# Editing a minibinder against a Lokiarchaeota leucine-rich repeat protein

The target was a leucine-rich repeat domain-containing protein from Candidatus Lokiarchaeota archaeon Loki_b31, possibly a single domain of it.

Target sequence: MQFITYQGQKFEVSDNTLILGNHGIEKISKIIGLKGLLNLEALYLFNNKISEIRDLNNLINLEKLNLYGNKIKKIKNLYPLTKVDTLFLSENKFEEIKGLSELKNLQNLSLEDNQISEIKGLAAN

Starting binder sequence: MEEAEEKLREIIEKYKDDEEKLKEGVGDLIKELEKSDDPEVRKFAKLLAIALKQGLTAKDYRAFVLN

The two are predicted to dock like this:
Amino acid sequence: MQFITYQGQKFEVSDNTLILGNHGIEKISKIIGLKGLLNLEALYLFNNKISEIRDLNNLINLEKLNLYGNKIKKIKNLYPLTKVDTLFLSENKFEEIKGLSELKNLQNLSLEDNQISEIKGLAAN
Amino acid sequence: MEEAEEKLREIIEKYKDDEEKLKEGVGDLIKELEKSDDPEVRKFAKLLAIALKQGLTAKDYRAFVLN
């Protein structure tokens, strides 16, 4: 039985899936044991307070990453996660879309309700 | 698979103010999806079963459907 710990509470990994939604998580690095889940296929971190995508590089078998409803401004540090096919990033603070080129298996991307600007460059021309 | 996500969305909107009925509705959906011939739908049912054990809110369940 695999589990991780966040603020003294244990959360079980079931069917290579870990759900940690709505626990007030601010930093992924504070999820004790996450780095050791080498076979994890789905990670759900929705409705937390995460501002940086980091400390996920060991999860090379991850297929689904859910960061819905956080405070993330930049898509970065995802390059090792080449198996990711579904990425939930809606309800964040993204202002630009970068850092997805390494996710060659990406099939489903959710980016609704962010702060992405597409028009700024035209005014400078 | 889109049908399964739509059914979950309907349950969320119908029972967003009633946690007991939300739990019941999600539970009923899980039983329906477990019978599907589509392995991705059955996988979604397993995901919802994990979520149901955690006592998620309507807001949390919205994170399980693509927008």
């Amino acid at each position: 039985m695999q589990f991780i710990t966040y603020q003294g509470q244990k959360f079980e990994v079931s069917d290579n899936t870990l759900i940690l939604g709505n626990h007030g998580i601010e930093k992924i690095s504070k999820i004790i044991g996450l780095k050791g889940l080498l076979n994890l296929e789905a990670l759900y971190l929705f409705n937390n307070k995460i501002s940086e995508i980091r400390d996920l590089n060991n999860l090379i078998n991850l297929e689904k990453l859910n960061l819905y409803g956080n405070k993330i401004k930049k898509i970065k540090n995802l390059y090792p996660l080449t198996k990711v096919d579904t990425l939930f990033l809606s309800e964040n603070k993204f202002e630009e879309i970068k850092g997805l080129s390494e996710l060659k298996n990406l099939q489903n991307l959710s980016l609704e309700d962010n702060q992405i600007s597409e028009i700024k460059g035209l005014a400078a021309n | 698979m889109e049908e399964a996500e739509e059914k979950l969305r309907e349950i969320i909107e119908k029972y967003k103010d009633d946690e007991e009925k939300l739990k019941e509705g999600v539970g009923d959906l899980i039983k329906e999806l477990e019978k599907s011939d589509d392995p991705e739908v059955r996988k979604f049912a397993k995901l919802l079963a994990i979520a149901l054990k955690q006592g998620l809110t309507a807001k949390d369940y919205r994170a399980f459907v693509l927008n």

All structures and binding outcomes described here were computed by a prediction model, and none was measured.

## Variant 1: L56M

L56M was expected to make the starting design a weaker binder. In that design, L56 lay in the loop between binder helices 3 and 4, against target F46. Methionine is similarly hydrophobic but more flexible. The variant could not be placed reliably on the target, so its contacts offered no explanation. The starting design remained the baseline.

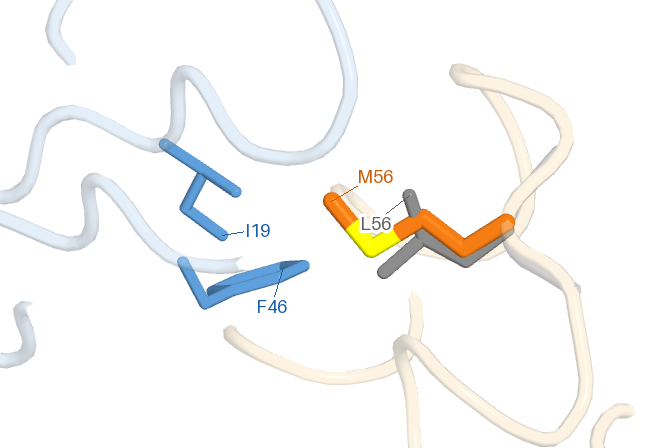
L56M is shown near target I19 and F46, with the old side chain in gray, the new one in orange and target residues in blue. Dashes in these pictures mark polar contacts in a single prediction; only those that persist from model to model count as bonds in the text.

## Variant 2: K46R+L47H+A51G

With K46R+L47H+A51G, all in helix 3, predicted affinity increased. Binder K46 had only grazed target D15, whereas R46 lay against it and formed a salt bridge. Binder L47 had rested on target Y44, and H47 added hydrogen bonds while contacting both T17 and Y44. Position 51 brushed target I19 before and after.

Arginine and histidine plausibly suited this patch of carboxylate and hydroxyl groups, though no edit could be credited separately. All three entered the baseline.

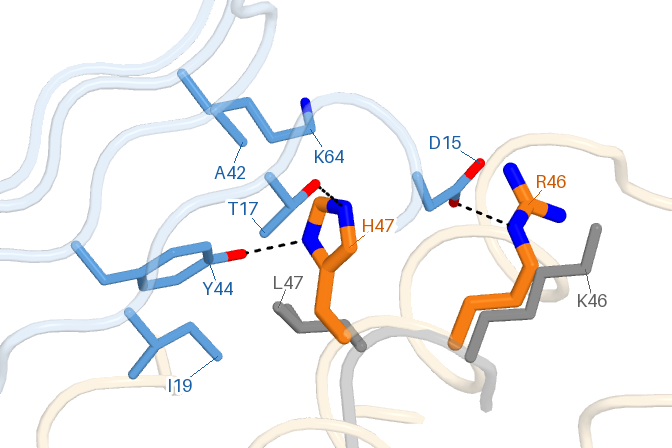
L47H and K46R are shown with nearby target residues, including D15, T17, I19 and Y44.

## Variant 3: I12V

The modelled interface deteriorated with I12V, in binder helix 1. Neither side chain touched the target consistently, but contacts changed elsewhere. Binder H47 lost its hydrogen bonds to target T17 and Y44, and R46 fitted less closely against D15. Binder K43, H47 and K59 picked up contacts with target D15, I19 and N47, respectively. Removing a methyl group may have subtly altered how the helices sat together. The edit was dropped.

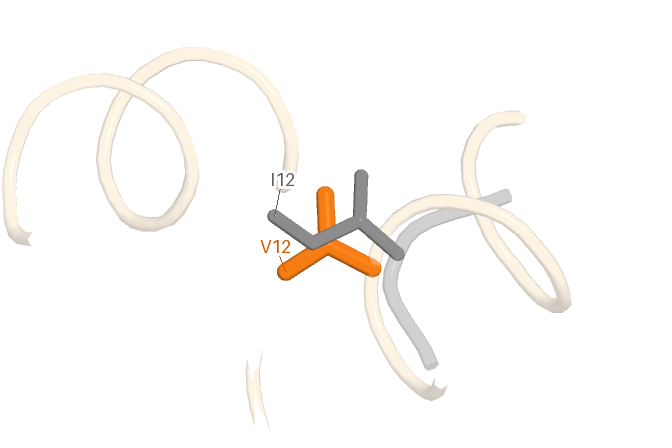
I12V is shown, with no target residue close enough to draw.

## Variant 4: L8A+N67Q

L8A+N67Q gave a predicted gain. Position 8, in helix 1, stayed clear of the target. At the binder's C-terminus, N67 had contacted target E112 and made a backbone hydrogen bond with S110, while Q67 merely brushed F88.

The binder also shifted on the target. Its H47 exchanged hydrogen bonds to target T17 and Y44 for bonds to D15 and the S14 backbone. Binder K43 settled against D15, while R46 kept its salt bridge with less close packing. The new pose may have accounted for the gain, but the two edits were not separated. This variant became the baseline.

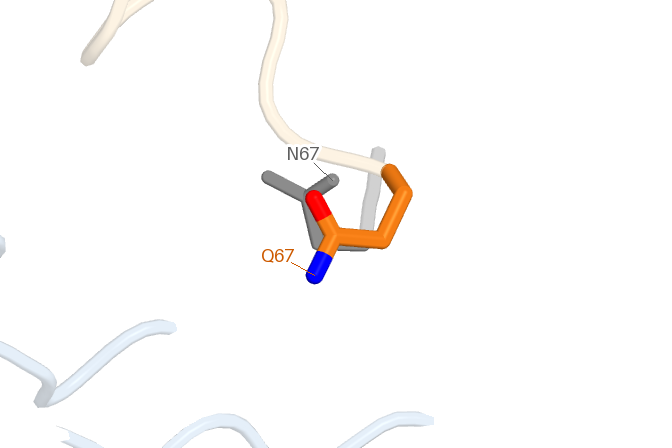
N67Q is shown with the old binder laid onto the new pose and no target residue close enough to draw.

## Variant 5: E19P

Predicted affinity decreased with E19P, in binder helix 2. Neither residue engaged the target, so contacts did not explain the result. Proline lacks a backbone amide hydrogen and restricts backbone geometry, which may have disturbed the helix. The baseline kept E19.

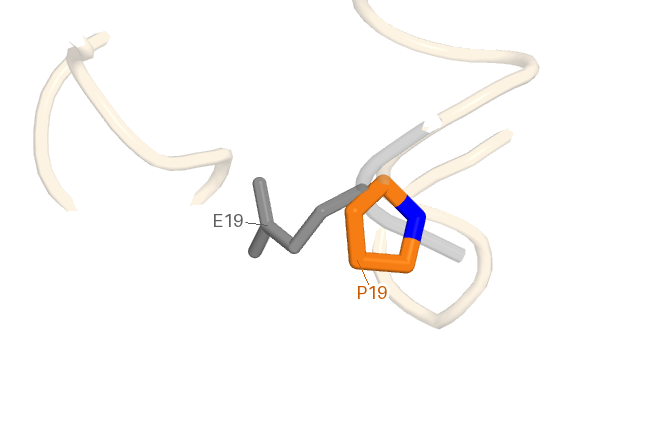
E19P is shown, with no target residue within drawing range.

## Variant 6: K43R

K43R, in helix 3, produced a predicted loss. Both lysine and arginine lay against target D15, and the positive charge was preserved. The bulkier guanidinium group may have fitted less well near binder R46, but the contacts showed no clear cause. K43 was retained.

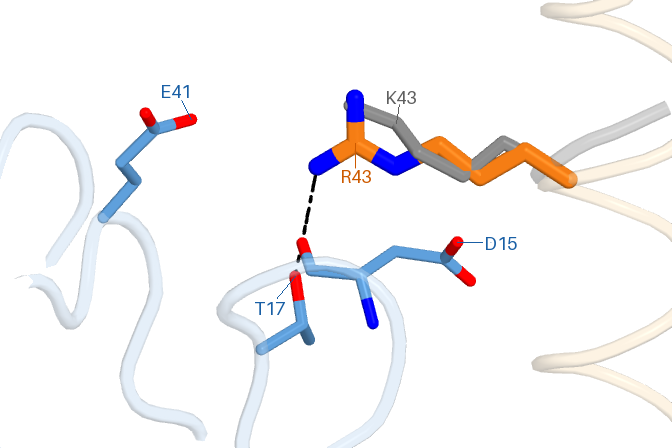
K43R is shown beside target D15, T17 and E41.

## Variant 7: E6K+E19P+I30V

The E6K+E19P+I30V variant was expected to be a weaker binder. Position 6 in helix 1 and positions 19 and 30 in helix 2 had no regular contact with the target before or after. Farther away, binder L66 lost contact with target Y68. E19P had already been unfavorable alone, so this result said little about the charge reversal at 6 or the smaller side chain at 30. None was kept.

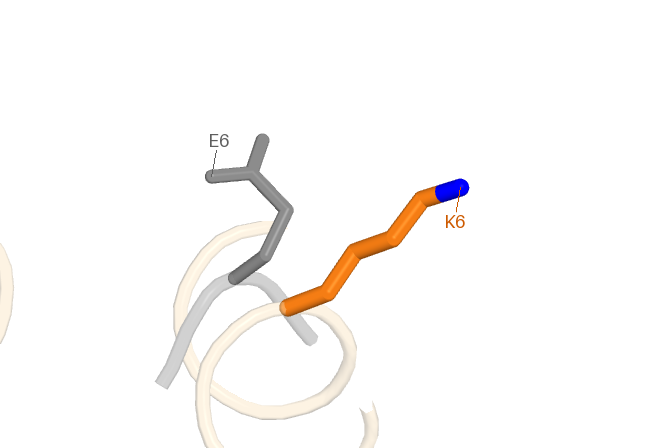
E6K is shown, with no target residue near enough to appear.

## Variant 8: A63G

A63G, in helix 4, caused a large predicted loss. The methyl group of binder A63 had nestled against target F46 and Y68. Glycine preserved the backbone hydrogen bond with target N66 but lost both aromatic contacts. Binder L66 also came away from target Y68 and F88, although Q67 moved onto F88.

The small methyl group probably filled a useful space between the rings, and glycine may also have loosened the end of the helix. A63 stayed in the baseline.

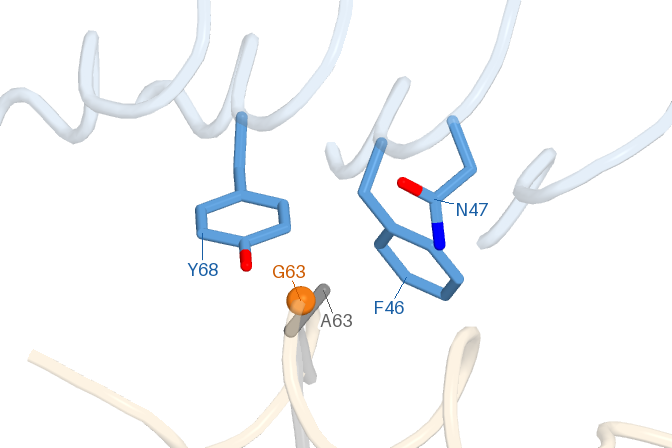
A63G is shown with target F46, N47 and Y68.

## Variant 9: I50L

With I50L, in helix 3, the modelled interface deteriorated. Binder I50 had sat against target E12 and I19, whereas leucine only skimmed E12, S14 and I19. Binder H47 also lost its contact with target I19. These side chains are isomers, so shape was the likely difference: isoleucine branches nearer the backbone and seemed to fit this surface more snugly. The edit was discarded.

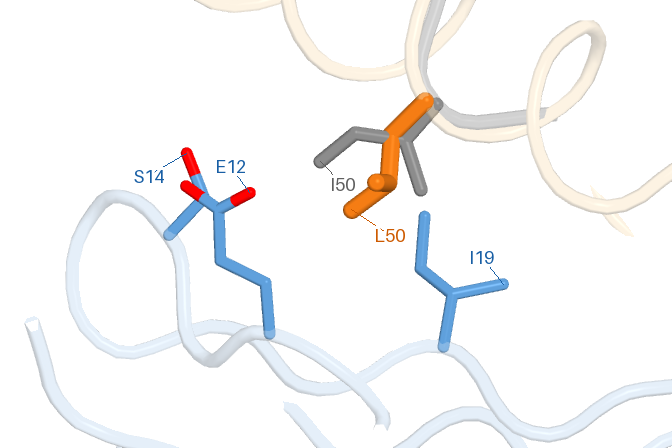
I50L is shown alongside target E12, S14 and I19.

## Variant 10: L56F+Q67F

Predicted affinity decreased with L56F+Q67F. In the binder loop, F56 kept leucine's contact with target F46 and also reached I19 and G21. At the C-terminus, Q67 had only grazed target F88, while F67 lay against Y44, N66, T86 and F88. Binder L66 lost contact with target Y68.

The aromatic rings thus touched more of the target without a predicted benefit. Their bulk may have interfered with neighboring packing, but neither could be singled out. The baseline was unchanged.

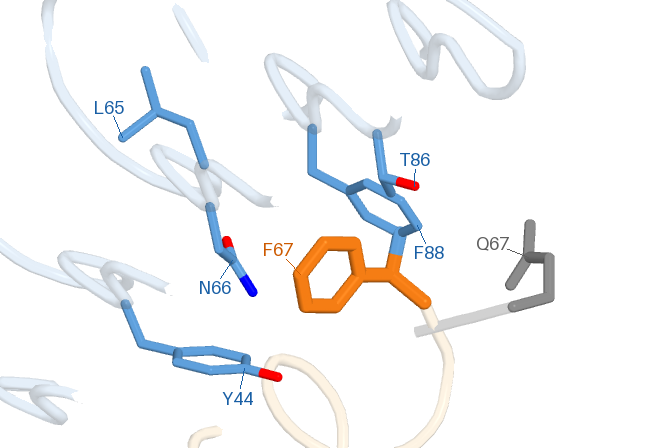
Q67F is shown among target Y44, L65, N66, T86 and F88.

## Variant 11: L66A

L66A left predicted affinity essentially unchanged. Binder L66, just past helix 4, had contacted target Y68 and F88, and alanine retained only Y68. This suggested that leucine's reach to F88 contributed little. With no clear gain, the baseline kept L66.

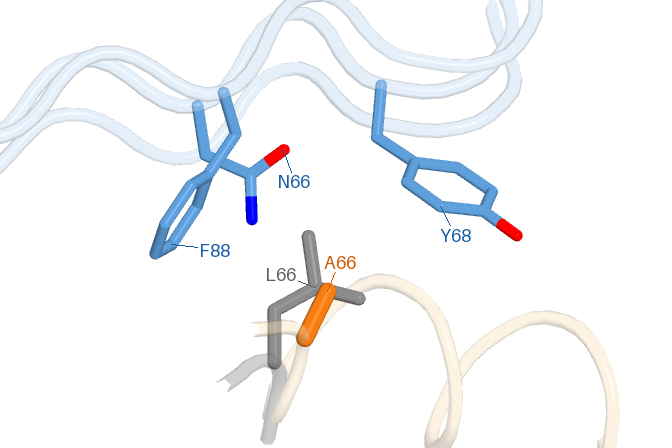
L66A is shown near target N66, Y68 and F88.

## Variant 12: V65L

The modelled interface improved with V65L, in helix 4. Neither side chain made lasting contact with the target, so the contacts did not explain the gain. Leucine generally favors helices more than valine does, and it may have steadied the segment carrying binder A63 and F64. V65L was carried into the baseline.

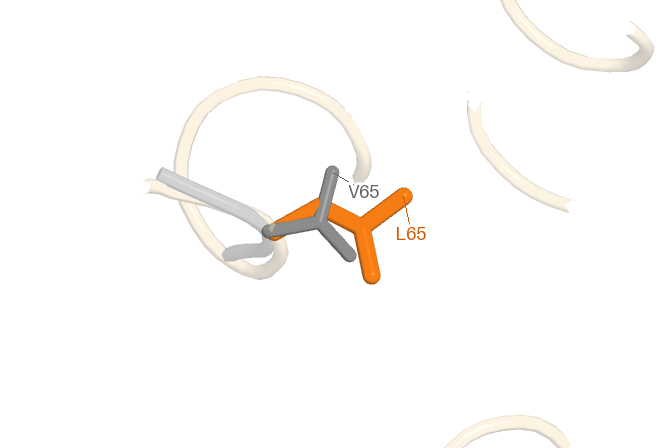
V65L is shown, with no target residue close enough to include.

## Variant 13: R46M

Predicted affinity decreased sharply with R46M, in helix 3. The salt bridge from binder R46 to target D15 disappeared, and methionine only brushed S14. Binder H47 also lost its hydrogen bond to D15. Methionine is long but uncharged, so the result suggested that length alone was insufficient and that arginine helped hold its neighbor in place. R46 was retained.

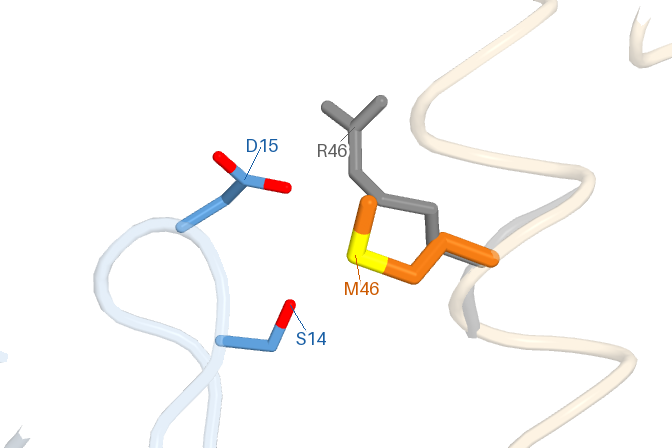
R46M is shown next to target S14 and D15.

## Variant 14: K43S+L66F

K43S+L66F gave a predicted loss. In helix 3, S43 kept lysine's contact with target D15 and added a hydrogen bond to it, while binder H47 lost its own bond to D15. Near the C-terminus, F66 gave up the contacts leucine had made with target Y68 and F88.

Removing a positive charge near the aspartate or introducing an ill-fitting ring could each have mattered, and the variant did not distinguish them. Both edits were dropped.

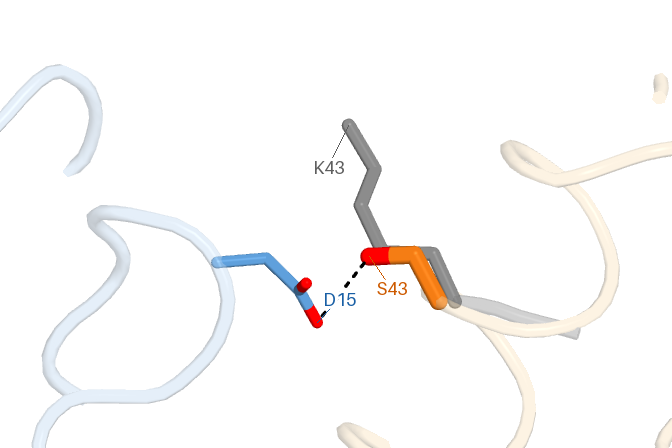
K43S is shown with target D15.

## Variant 15: R46A+Q67F

The R46A+Q67F variant was expected to be a much weaker binder. Alanine in helix 3 removed the salt bridge to target D15, and binder H47 again lost its hydrogen bond there. The terminal Q67 had lightly touched target F88 and N108, while F67 this time found no stable contact. The damage around D15 resembled that from R46M, making the missing arginine a likely contributor, though Q67F could also have played a part. The baseline stood.

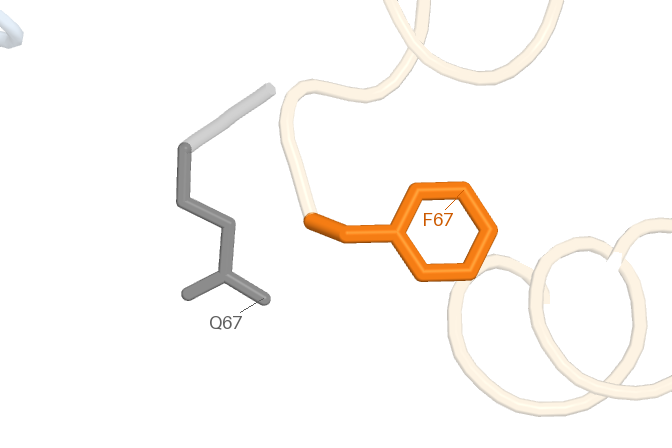
Q67F is shown with the old binder laid onto the new pose and no target residue near enough to draw.

## Variant 16: H47I

The modelled interface deteriorated markedly with H47I, in helix 3. Binder H47 had hydrogen-bonded to target D15 and the S14 backbone while lying against T17 and I19. Isoleucine kept only the T17 contact, and binder F64 also lost touch with target I19. The site appeared to favor histidine's combination of a flat ring and polar nitrogens, which a branched hydrocarbon could not supply. H47 was kept.

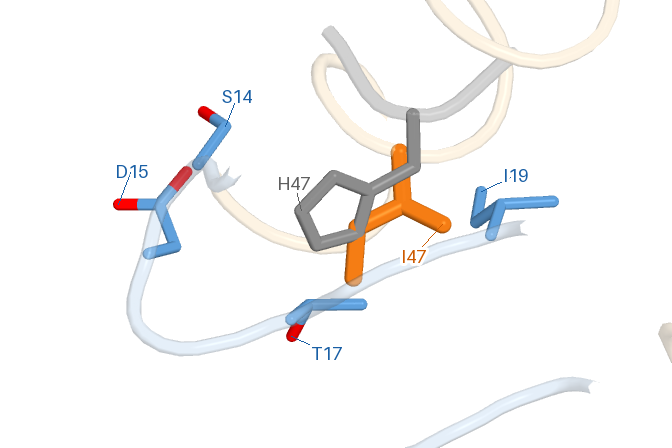
H47I is shown with target S14, D15, T17 and I19.

## Variant 17: Q54E

Q54E, in helix 3, led to a large predicted loss. Binder Q54 had rested on target F11 and hydrogen-bonded to H23 and the I19 backbone. Glutamate retained only the F11 contact. It is nearly the same shape as glutamine, but its carboxylate cannot donate a hydrogen bond. Losing the amide donor and placing a charge against the target backbone probably explained the result. The baseline kept Q54.

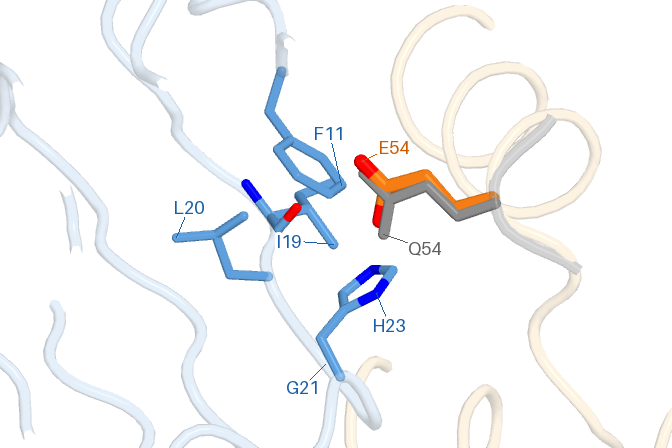
Q54E is shown with target F11, I19, L20, G21 and H23.

## Variant 18: L56M

On this baseline, L56M increased predicted affinity. Leucine and methionine in the binder loop both lay against target F46, so no new contact explained the gain. The flexible thioether side chain may have fitted the ring better in the current pose. The same edit had given a predicted loss on the starting design, suggesting that its effect depended on the rest of the binder. It was kept.

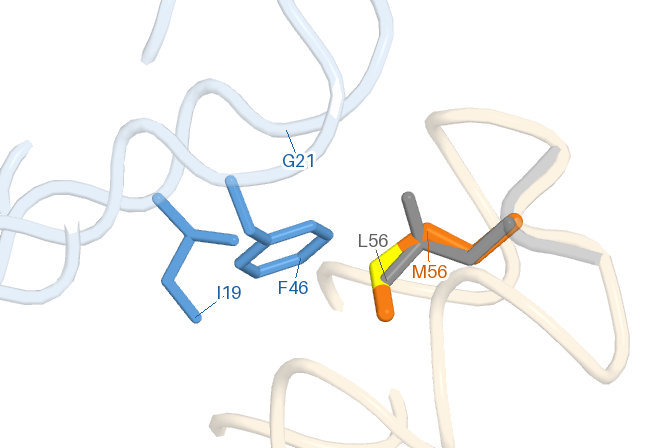
L56M is shown near target I19, G21 and F46.

## The final design

The best design overall was variant 18, carrying L8A+K46R+L47H+A51G+L56M+V65L+N67Q. It was expected to be a much stronger binder than the starting design, and its interface was modelled with confidence.

Final binder sequence: MEEAEEKAREIIEKYKDDEEKLKEGVGDLIKELEKSDDPEVRKFARHLAIGLKQGMTAKDYRAFLLQ

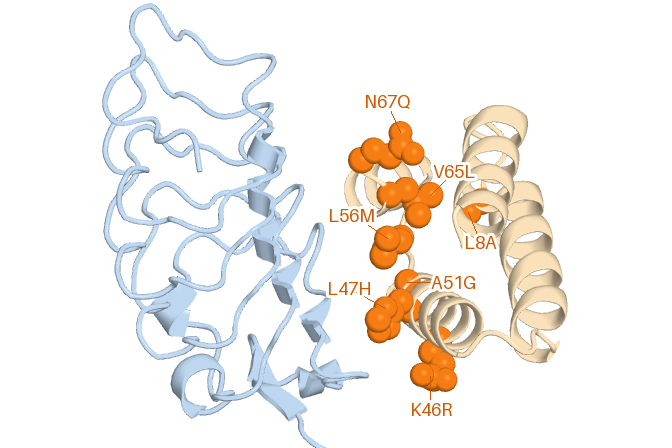
The whole final complex is shown with the target in pale blue, the binder in pale orange and the side chains that differ from the start as orange spheres.

## What this target wants from a binder

The predictions favored precise polar contacts from binder helix 3: arginine at 46 for a salt bridge to target D15, histidine at 47 for hydrogen bonds to D15 and the S14 backbone, and glutamine at 54 for bonds to H23 and the I19 backbone. Lysine at binder 43, also beside target D15, was preferred to arginine.

Hydrophobic contacts were favored when their shapes fitted: isoleucine at binder 50 against target I19, methionine at 56 against F46 in the final context, and alanine at 63 against F46 and Y68. Binder D60 hydrogen-bonded to target N22 and N47, and binder F64 covered target I19, Y44 and F46, but neither was varied. Binder position 66 tolerated alanine, and leucine was preferred to valine at 65 despite making no target contact.

The largest predicted losses argued against uncharged replacements for binder R46, isoleucine at 47, glutamate at 54 and glycine at 63. The predictions also disfavored leucine at 50, valine at 12 and proline at 19. No variant that added phenylalanine at 56, 66 or 67 gave a predicted gain, although those edits were only tried in combinations.